Client: The target is a DUF4365 domain-containing protein from Planctomycetota: MMTFDESGYAELGAVFLQLKASDSLVTSGQNFAYDLDIRDYNLWKIETQPVVLVLYDASVRRAYWLHVQEYFATASRRPRKGAKTVRVLVSRQQTVSRRAVARMRTLKNTFFFQLVEGAFDD

The starting nanobody, numbered sequentially along its chain, is: QVQLQESGGGLVQAGGSLRLSCAASGSIGILLLMGWYRQAPGKQRELVAHSLINGHTKYADSVKGRFTISRDNAKNTVYLQMNSLKPEDTAVYYCNADRLTADLELEDYWGQGTQVTVSS

Backbone model:
């Protein structure tokens, strides 16, 4: 995903969106449960750009989101040895909204500013 | 700002077929869902069929086996093939879409509707 600043110019960096649509999401308490394929987990954990999982529930016409790398920063969330899937819990309160967009821009812009500062320190 | 334009409605005898089309134009973005609803006089608008971005489809029980939804991504168009039509299928058919905007907001859009009349 490319984003644009308030003047309409493209911002550097990217946020990768993984869109999963369902006729109804599986629930677990206060969260939605999504079983992530271990192959996707292994690709996304080493991805240098932020990966955001977006779950769309067609039954209520709502979408929810999660920053994948941040979610798996907690070791107890990581897959067990030999697992073919790992369960991701997405909060019902993490709705796709203008606030979510601002957080996603912050994620990619933090990476951009760090890269730019390193390039000019030499 | 998506515009949805339906076509293909009309009058048909029971047992006949019609194919509805809905073309999306404008700032398309990501269409998470495209689908069809219908409304008969004095009744609530009801789901007929929808197609999710990942290819999953859903049909109302009353149309399963008779109606088929499909998409042409190159034309941003969704189709509803209606076979074995019954008088009970008489309604205004509306195209509907859920769009994820560039600002990551969900917006829904509706077409103006197309009349389908099935005579006995």
């Amino acid at each position: 995903m490319m984003t644009f600043d308030e003047s309409g110019y493209a911002e550097l960096g990217a946020v990768f969106l993984q869109l999963k649509a369902s006729d109804s999401l599986v629930t677990s308490g206060q969260n939605f449960a999504y079983d992530l394929d271990i192959r996707d987990y292994n690709l996304w954990k080493i991805e240098t750009q932020p990966v955001v999982l977006v779950l769309y529930d067609a039954s209520v016409r709502r979408a929810y989101w999660l920053h994948v790398q941040e979610y798996f920063a907690t070791a107890s969330r990581r897959p067990r040895k030999g697992a073919k899937t790992v369960r991701v819990l997405v909060s019902r309160q993490q709705t796709v909204s203008r606030r979510a967009v601002a957080r996603m821009r912050t994620l990619k812009n933090t990476f951009f500013f760090q890269l730019v500062e390193g390039a000019f320190d030499d | 700002q998506v515009q949805l334009q339906e076509s293909g409605g009309g009058l048909v005898q029971a047992g006949g077929s019609l194919r509805l089309s809905c073309a999306a134009s404008g700032s398309i973005g990501i269409l998470l869902l495209m689908g069809w609803y219908r409304q008969a006089p004095g009744k609530q608008r009801e789901l007929v069929a929808h197609s999710l971005i990942n290819g999953h489809t859903k049909y109302a029980d009353s149309v399963k086996g008779r109606f088929t939804i499909s998409r042409d991504n190159a034309k941003n168009t969704v189709y509803l093939q209606m076979n074995s039509l019954k008088p009970e299928d008489t309604a205004v058919y509306y195209c509907n879409a859920d769009r994820l905007t560039a600002d990551l907001e969900l917006e829904d859009y509706w077409g103006q509707g197309t009349q389908v009349t099935v005579s006995s």

Where does it sit?

Consultant: On a target surface combining strand residues such as Leu19, Tyr56 and Arg61 with loops around Asp23 and Val96 to Arg98. All structures and binding effects here come from prediction, not laboratory measurement. Each mutant is compared with the incumbent, the best design so far.

Client: What does L33Y do? In CDR1, Leu33 rests against target Tyr56 and Arg61.

Consultant: Predicted binding is much stronger, making this the incumbent. Tyr33 keeps those partners and adds target Ala58, while the nanobody shifts and its Asp108 pairs with Arg61. The ring probably covers this patch more fully.

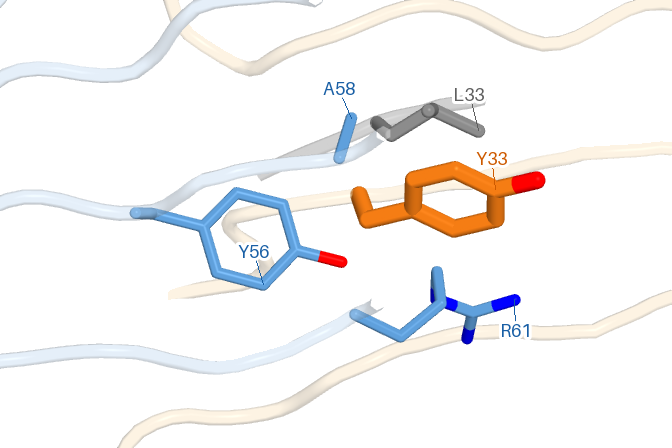
L33Y by target Tyr56, Ala58 and Arg61, with the old side chain gray, the new one orange and target residues blue. In every panel, a dashed line is a polar contact in that particular model; the text counts only contacts that most of the models share.

Client: And L32W? Neighboring Leu32 leans on target Tyr56.

Consultant: It is predicted to bind far more weakly. Trp32 reaches target Leu19, Val54 and Ala63 too, but binder Leu52 loses Ala21 and the Asp108 salt bridge breaks. Its bulk may disturb the surrounding fit.

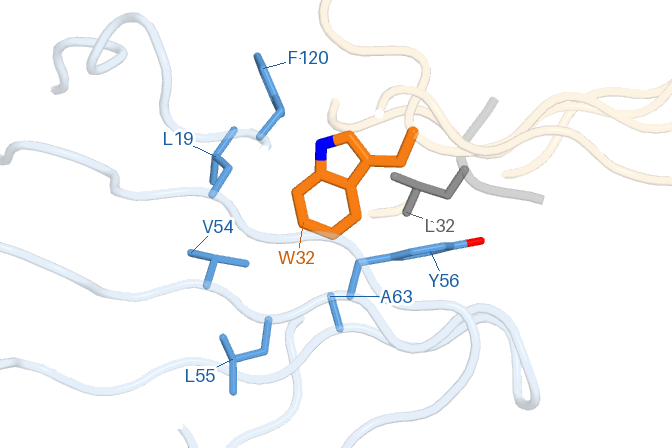
L32W with target Leu19, Val54, Tyr56 and Ala63.

Client: What about L32W/L52I/L100Q? Leu52 in CDR2 touches target Ala21 to Asp23 and Ala58; Leu100 in CDR3 grazes Leu17, Leu19 and Val96.

Consultant: This is a much poorer predicted binder, with no reliable placement. Trp32 is harmful alone, so the other mutations cannot be judged.

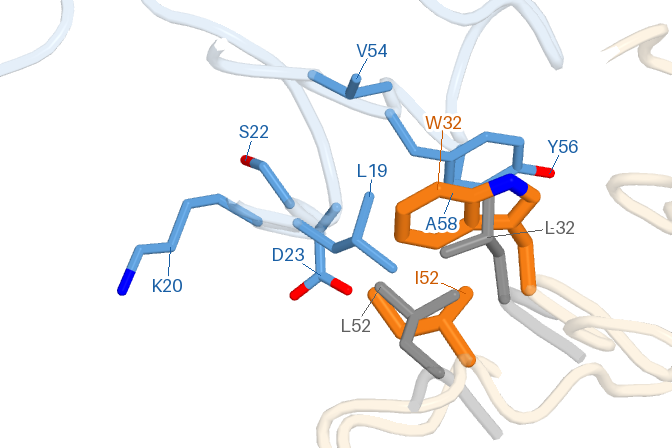
L52I and L32W near target Leu19, Asp23 and Tyr56.

Client: And L32W/Y33N/L104F? Besides the CDR1 positions, this changes CDR3's Leu104, which contacts target Leu12, Leu17 and Met104.

Consultant: Predicted binding is far weaker, and the placement is again uncertain. Adding Trp32 and removing the Tyr33 ring are plausible causes, though neither is isolated here.

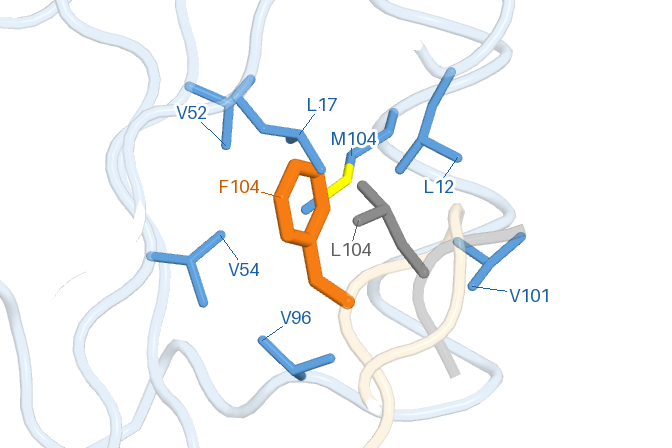
L104F laid onto the earlier pose, near target Leu12, Leu17 and Met104.

Client: How does L104F fare alone, starting from those same leucine contacts?

Consultant: It is predicted to bind more tightly and joins Tyr33 in the incumbent. The pose adjusts, and Phe104 settles among target Val54, Trp65, Val96, Ala100, Met104 and Phe113. Filling this hydrophobic pocket apparently outweighs losing the Asp108 salt bridge.

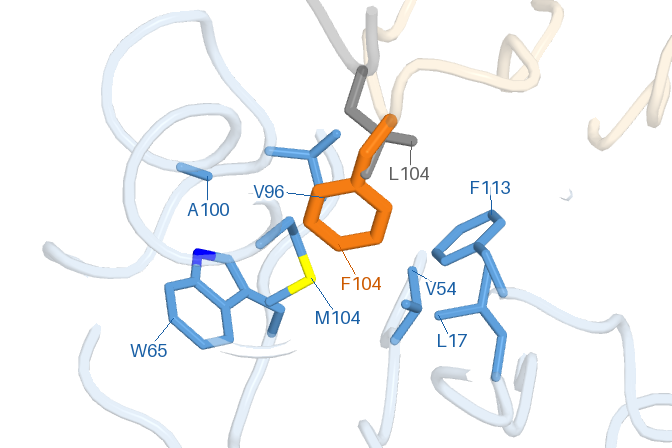
L104F among target Val54, Trp65, Val96 and Phe113.

Client: What of N54D/D103E/D108E? CDR2's Asn54 hydrogen-bonds to the target's Ala21 backbone; in CDR3, Asp103 skims Val101 and Asp108 skims Arg61.

Consultant: The mutant is a better predicted binder, and all three mutations carry forward. Asp54 touches Ala21 without the hydrogen bond, Glu103 lies against target Arg105, and Glu108 forms a salt bridge with Arg61. Longer acids may reach the arginines more easily, but credit cannot be assigned individually.

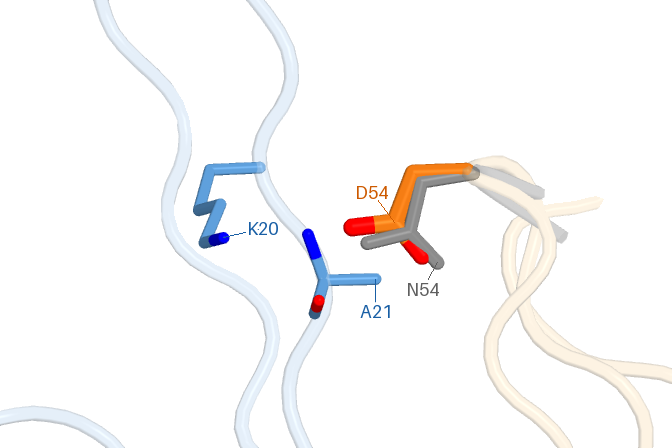
N54D by target Lys20 and Ala21, with the old binder laid onto the new pose.

Client: Consider L52A/L106R/E107R. Leu52 covers target Ala21, Ser22 and Ala58. In CDR3, Leu106 contacts Tyr56, Arg62 and Arg98 and bonds backbone to backbone with Ser97 and Arg99, while Glu107 pairs with Arg99.

Consultant: It is expected to be a far weaker binder. Ala52 hardly reaches Ala21, Arg106 trades its backbone pairing for a bond to the target's Arg61 backbone, and Arg107 approaches target Arg98. Lost packing and charge repulsion probably both contribute.

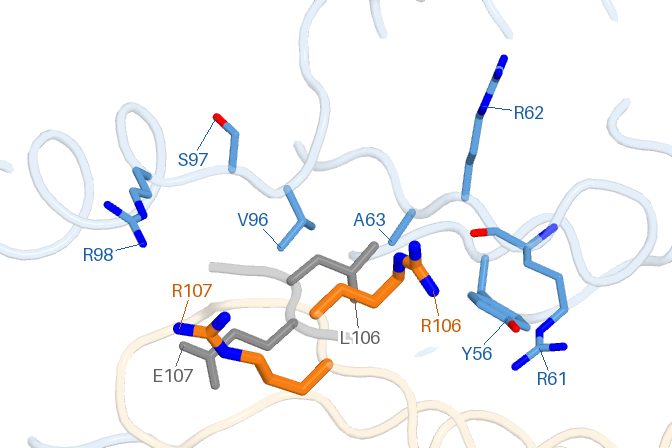
L106R and E107R near target Tyr56, Arg61 and Arg98.

Client: And L100Y, where leucine only brushes target Leu17, Leu19 and Val96?

Consultant: Predicted binding is much weaker. Tyr100 presses on target Val54 and Val96, but the pose moves, breaking the salt bridge from binder Asp98 to target Arg98. The ring may not fit this arrangement.

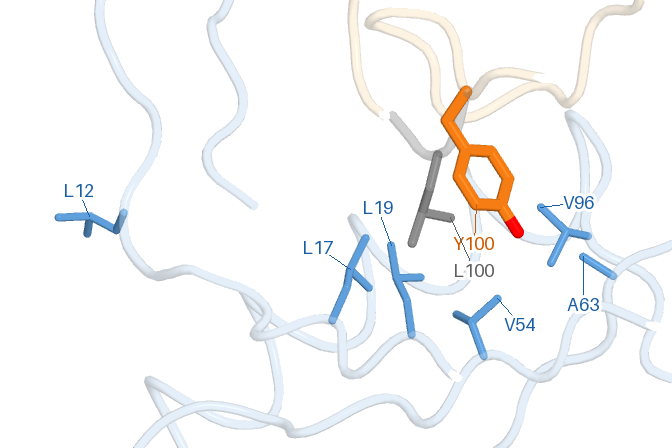
L100Y near target Leu19, Val54 and Val96.

Client: What happens with L106F, at the leucine that contacts target Tyr56 and Arg62 and pairs with the backbone?

Consultant: It is a poorer predicted binder. Phe106 adds target Arg61, Ala63 and Val96, yet loses the backbone bonds, and Asp98 loses Arg98. A larger side chain seems to push the loop out of register.

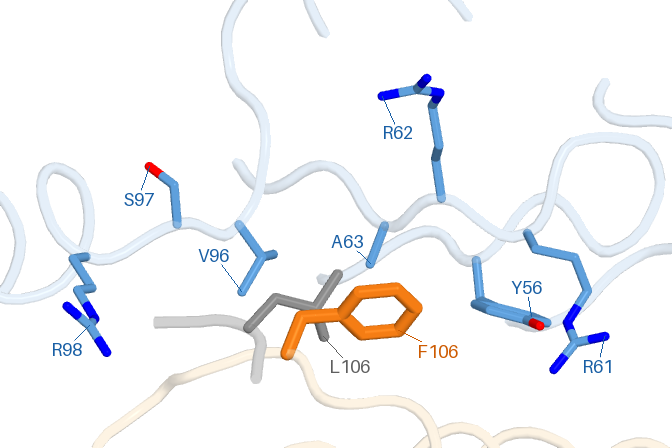
L106F among target Tyr56, Arg61, Arg62 and Val96.

Client: How about Y33T? Tyr33 spans target Tyr56, Ala58 and Arg61.

Consultant: That mutant is predicted to bind much more weakly. Thr33 retains only Tyr56, and nearby CDR1 and CDR2 contacts slip. Threonine is probably too short to cover the patch.

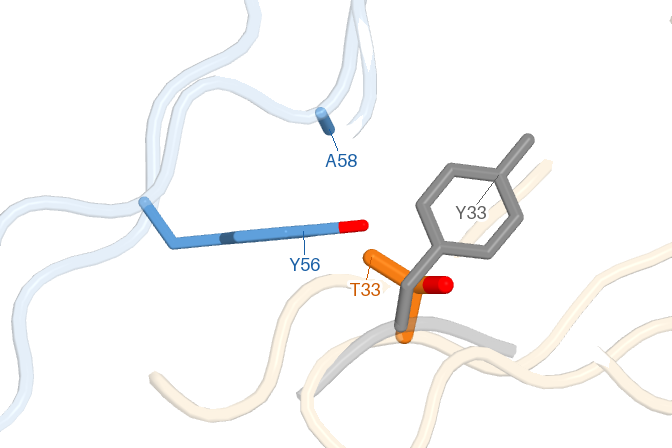
Y33T by target Tyr56 and Ala58, with the old binder laid onto the new pose.

Client: And L52F, at the leucine over target Ala21, Ser22 and Ala58?

Consultant: Expect a far weaker binder. Phe52 keeps Ala21 but exchanges Ser22 and Ala58 for Tyr56, and binder Asp54 leaves Ala21 as the pose shifts. This spot appears to suit leucine's particular shape.

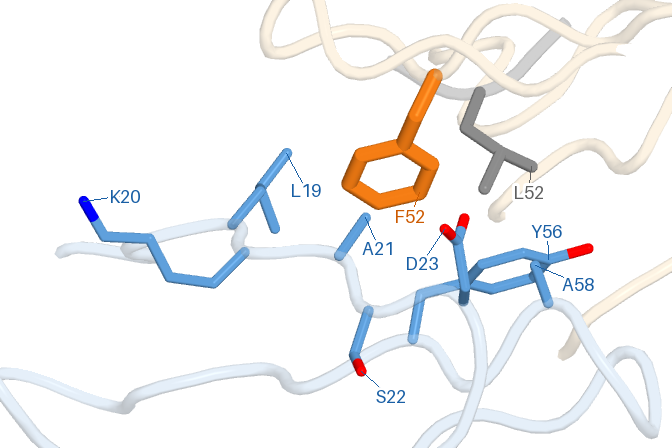
L52F near target Ala21, Ser22, Tyr56 and Ala58.

Client: What does L106Y do to Leu106's packing and its backbone bonds with target Ser97 and Arg99?

Consultant: Predicted binding is far weaker. Tyr106 contacts target Tyr56 and Arg61 and bonds to the Arg61 backbone, but the original pairing disappears. As with phenylalanine, bulk likely displaces the loop.

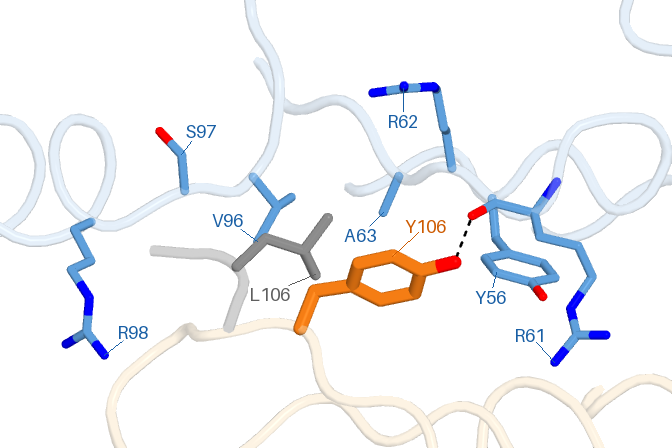
L106Y near target Tyr56, Arg61 and Ser97.

Client: And E105T? In CDR3, Glu105 lightly touches target Val96, Ser97 and Arg99.

Consultant: Predicted binding is essentially unchanged, so the incumbent stays. Thr105 also makes only glancing contacts, suggesting that this side chain contributes little.

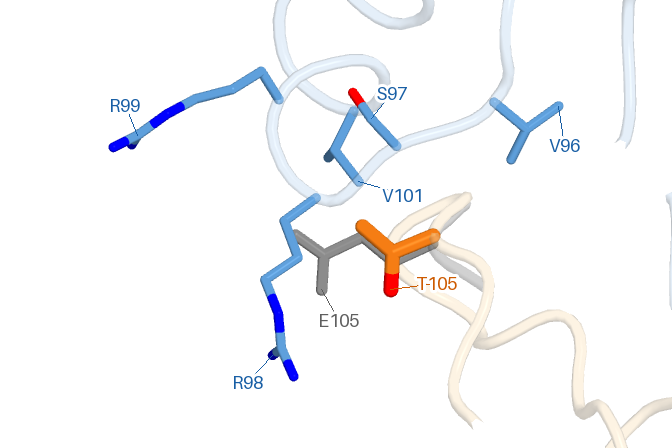
E105T near target Val96, Ser97 and Arg99, with the old binder laid onto the new pose.

Client: What about N96L/A102P/L106R in CDR3? Asn96 hydrogen-bonds to target Arg61, Ala102 grazes Leu12, and Leu106 holds the backbone pairing.

Consultant: It is a much poorer predicted binder. Leu96 touches Arg61 but cannot supply the hydrogen bond, Pro102 has no lasting contact, and Arg106 loses the pairing and puts positive charge beside Arg61. Any of these could contribute.

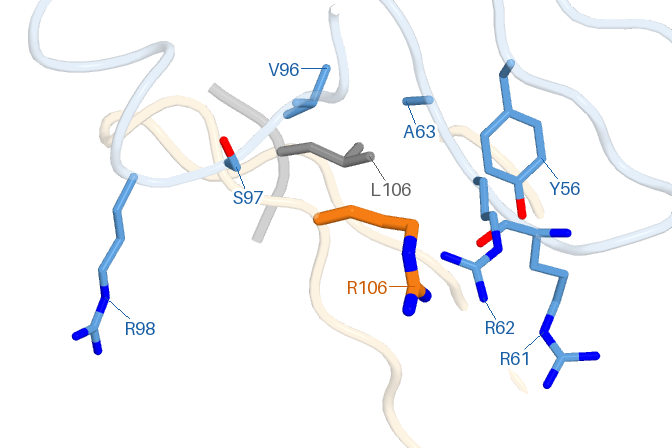
L106R near target Tyr56, Arg61 and Arg62.

Client: And D98Q? CDR3's Asp98 hydrogen-bonds to target Tyr56 and forms salt bridges with Arg61 and Arg98.

Consultant: The mutant is predicted to bind far more weakly. Gln98 hydrogen-bonds to Tyr56 and Arg61, but being neutral it forms no salt bridges, and binder Leu106 loses its bond to Ser97. Linking both arginines seems to steady the loop.

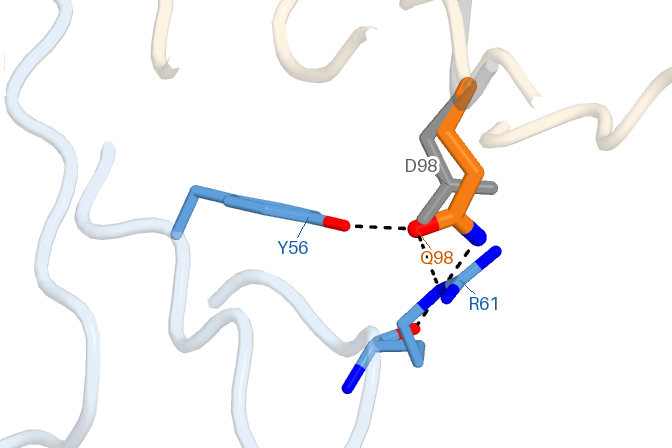
D98Q by target Tyr56 and Arg61, with the old binder laid onto the new pose.

Client: How does I30Y/D98E/E107L compare? CDR1's Ile30 rests on target Leu19, Asp98 links Arg61 and Arg98, and Glu107 pairs with Arg99.

Consultant: Predicted binding is weaker. Tyr30 stays on Leu19 and Glu98 keeps Tyr56 and Arg61, but Glu98 misses target Arg98 and Leu107 makes no stable contact. The lost salt bridges are a likely cause, though the mutations are not separated.

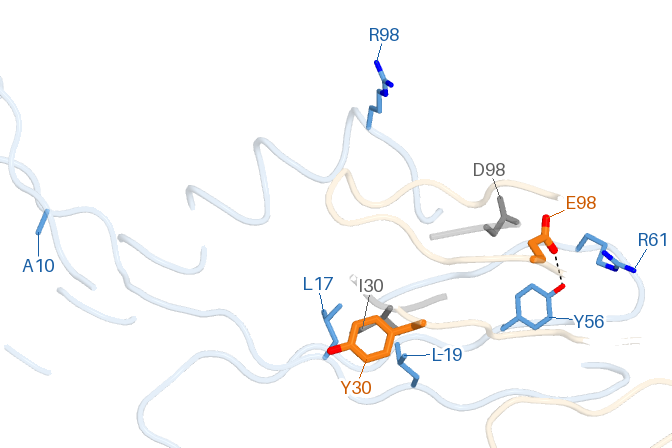
D98E and I30Y near target Leu19, Tyr56, Arg61 and Arg98.

Client: And L100D, at the leucine skimming target Leu17, Leu19 and Val96?

Consultant: It is expected to be a much weaker binder. Asp100 lies against Leu19 and the pose shifts. Charge probably sits badly in these nonpolar surroundings; together with the tyrosine result, this suggests leucine fits in both size and chemistry.

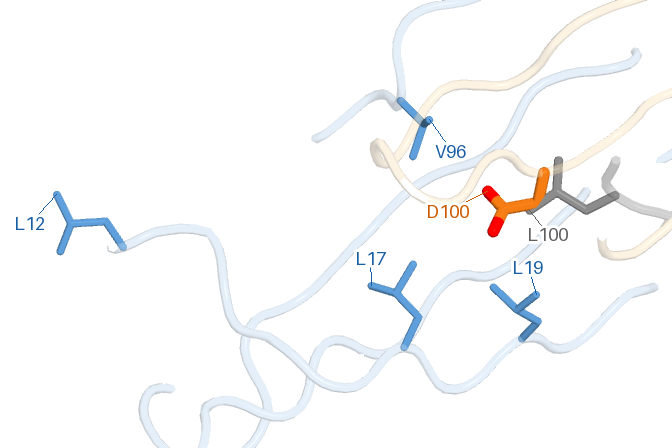
L100D near target Leu12, Leu17, Leu19 and Val96.

Client: Which design is best overall?

Consultant: The one carrying L33Y/N54D/D103E/L104F/D108E. It is predicted to bind far more tightly than the start, with a confidently modelled interface: QVQLQESGGGLVQAGGSLRLSCAASGSIGILLYMGWYRQAPGKQRELVAHSLIDGHTKYADSVKGRFTISRDNAKNTVYLQMNSLKPEDTAVYYCNADRLTAEFELEEYWGQGTQVTVSS

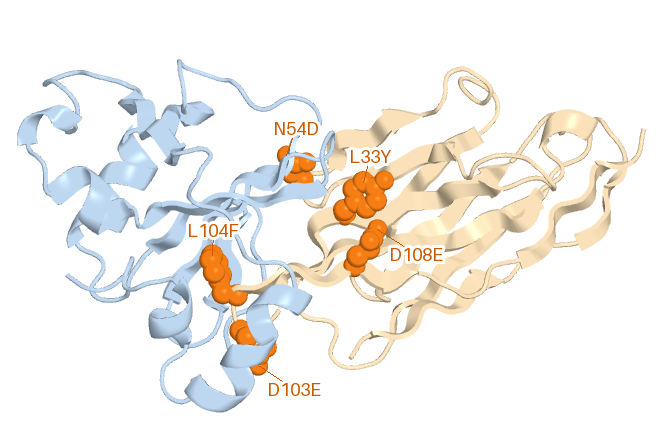
The final complex, target pale blue and binder pale orange, with side chains changed from the start as orange spheres.

Client: So what does this target want from a binder?

Consultant: The predictions favor aromatics at two binder positions: Tyr33 over target Tyr56, Ala58 and Arg61, and Phe104 against Val52, Val54, Trp65 and Val96. They favor leucine at binder positions 32, 52, 100 and 106, the last preserving backbone pairing with target Ser97 and Arg99.

The target's arginines suit acids, most clearly binder Asp98 between Arg61 and Arg98. Glu103, Glu107 and Glu108 also meet arginines, though their individual value is unresolved. Binder Tyr37 and Asn96 hydrogen-bond to Arg61, and His50 to Asp23, while position 105 tolerates threonine.

The predictions argue against rings at those leucine positions, a small residue at 33, a neutral one at 98, an acid at 100, and probably positive charge at 106 or 107. Extra contacts at one residue seldom help when they displace the rest of the interface.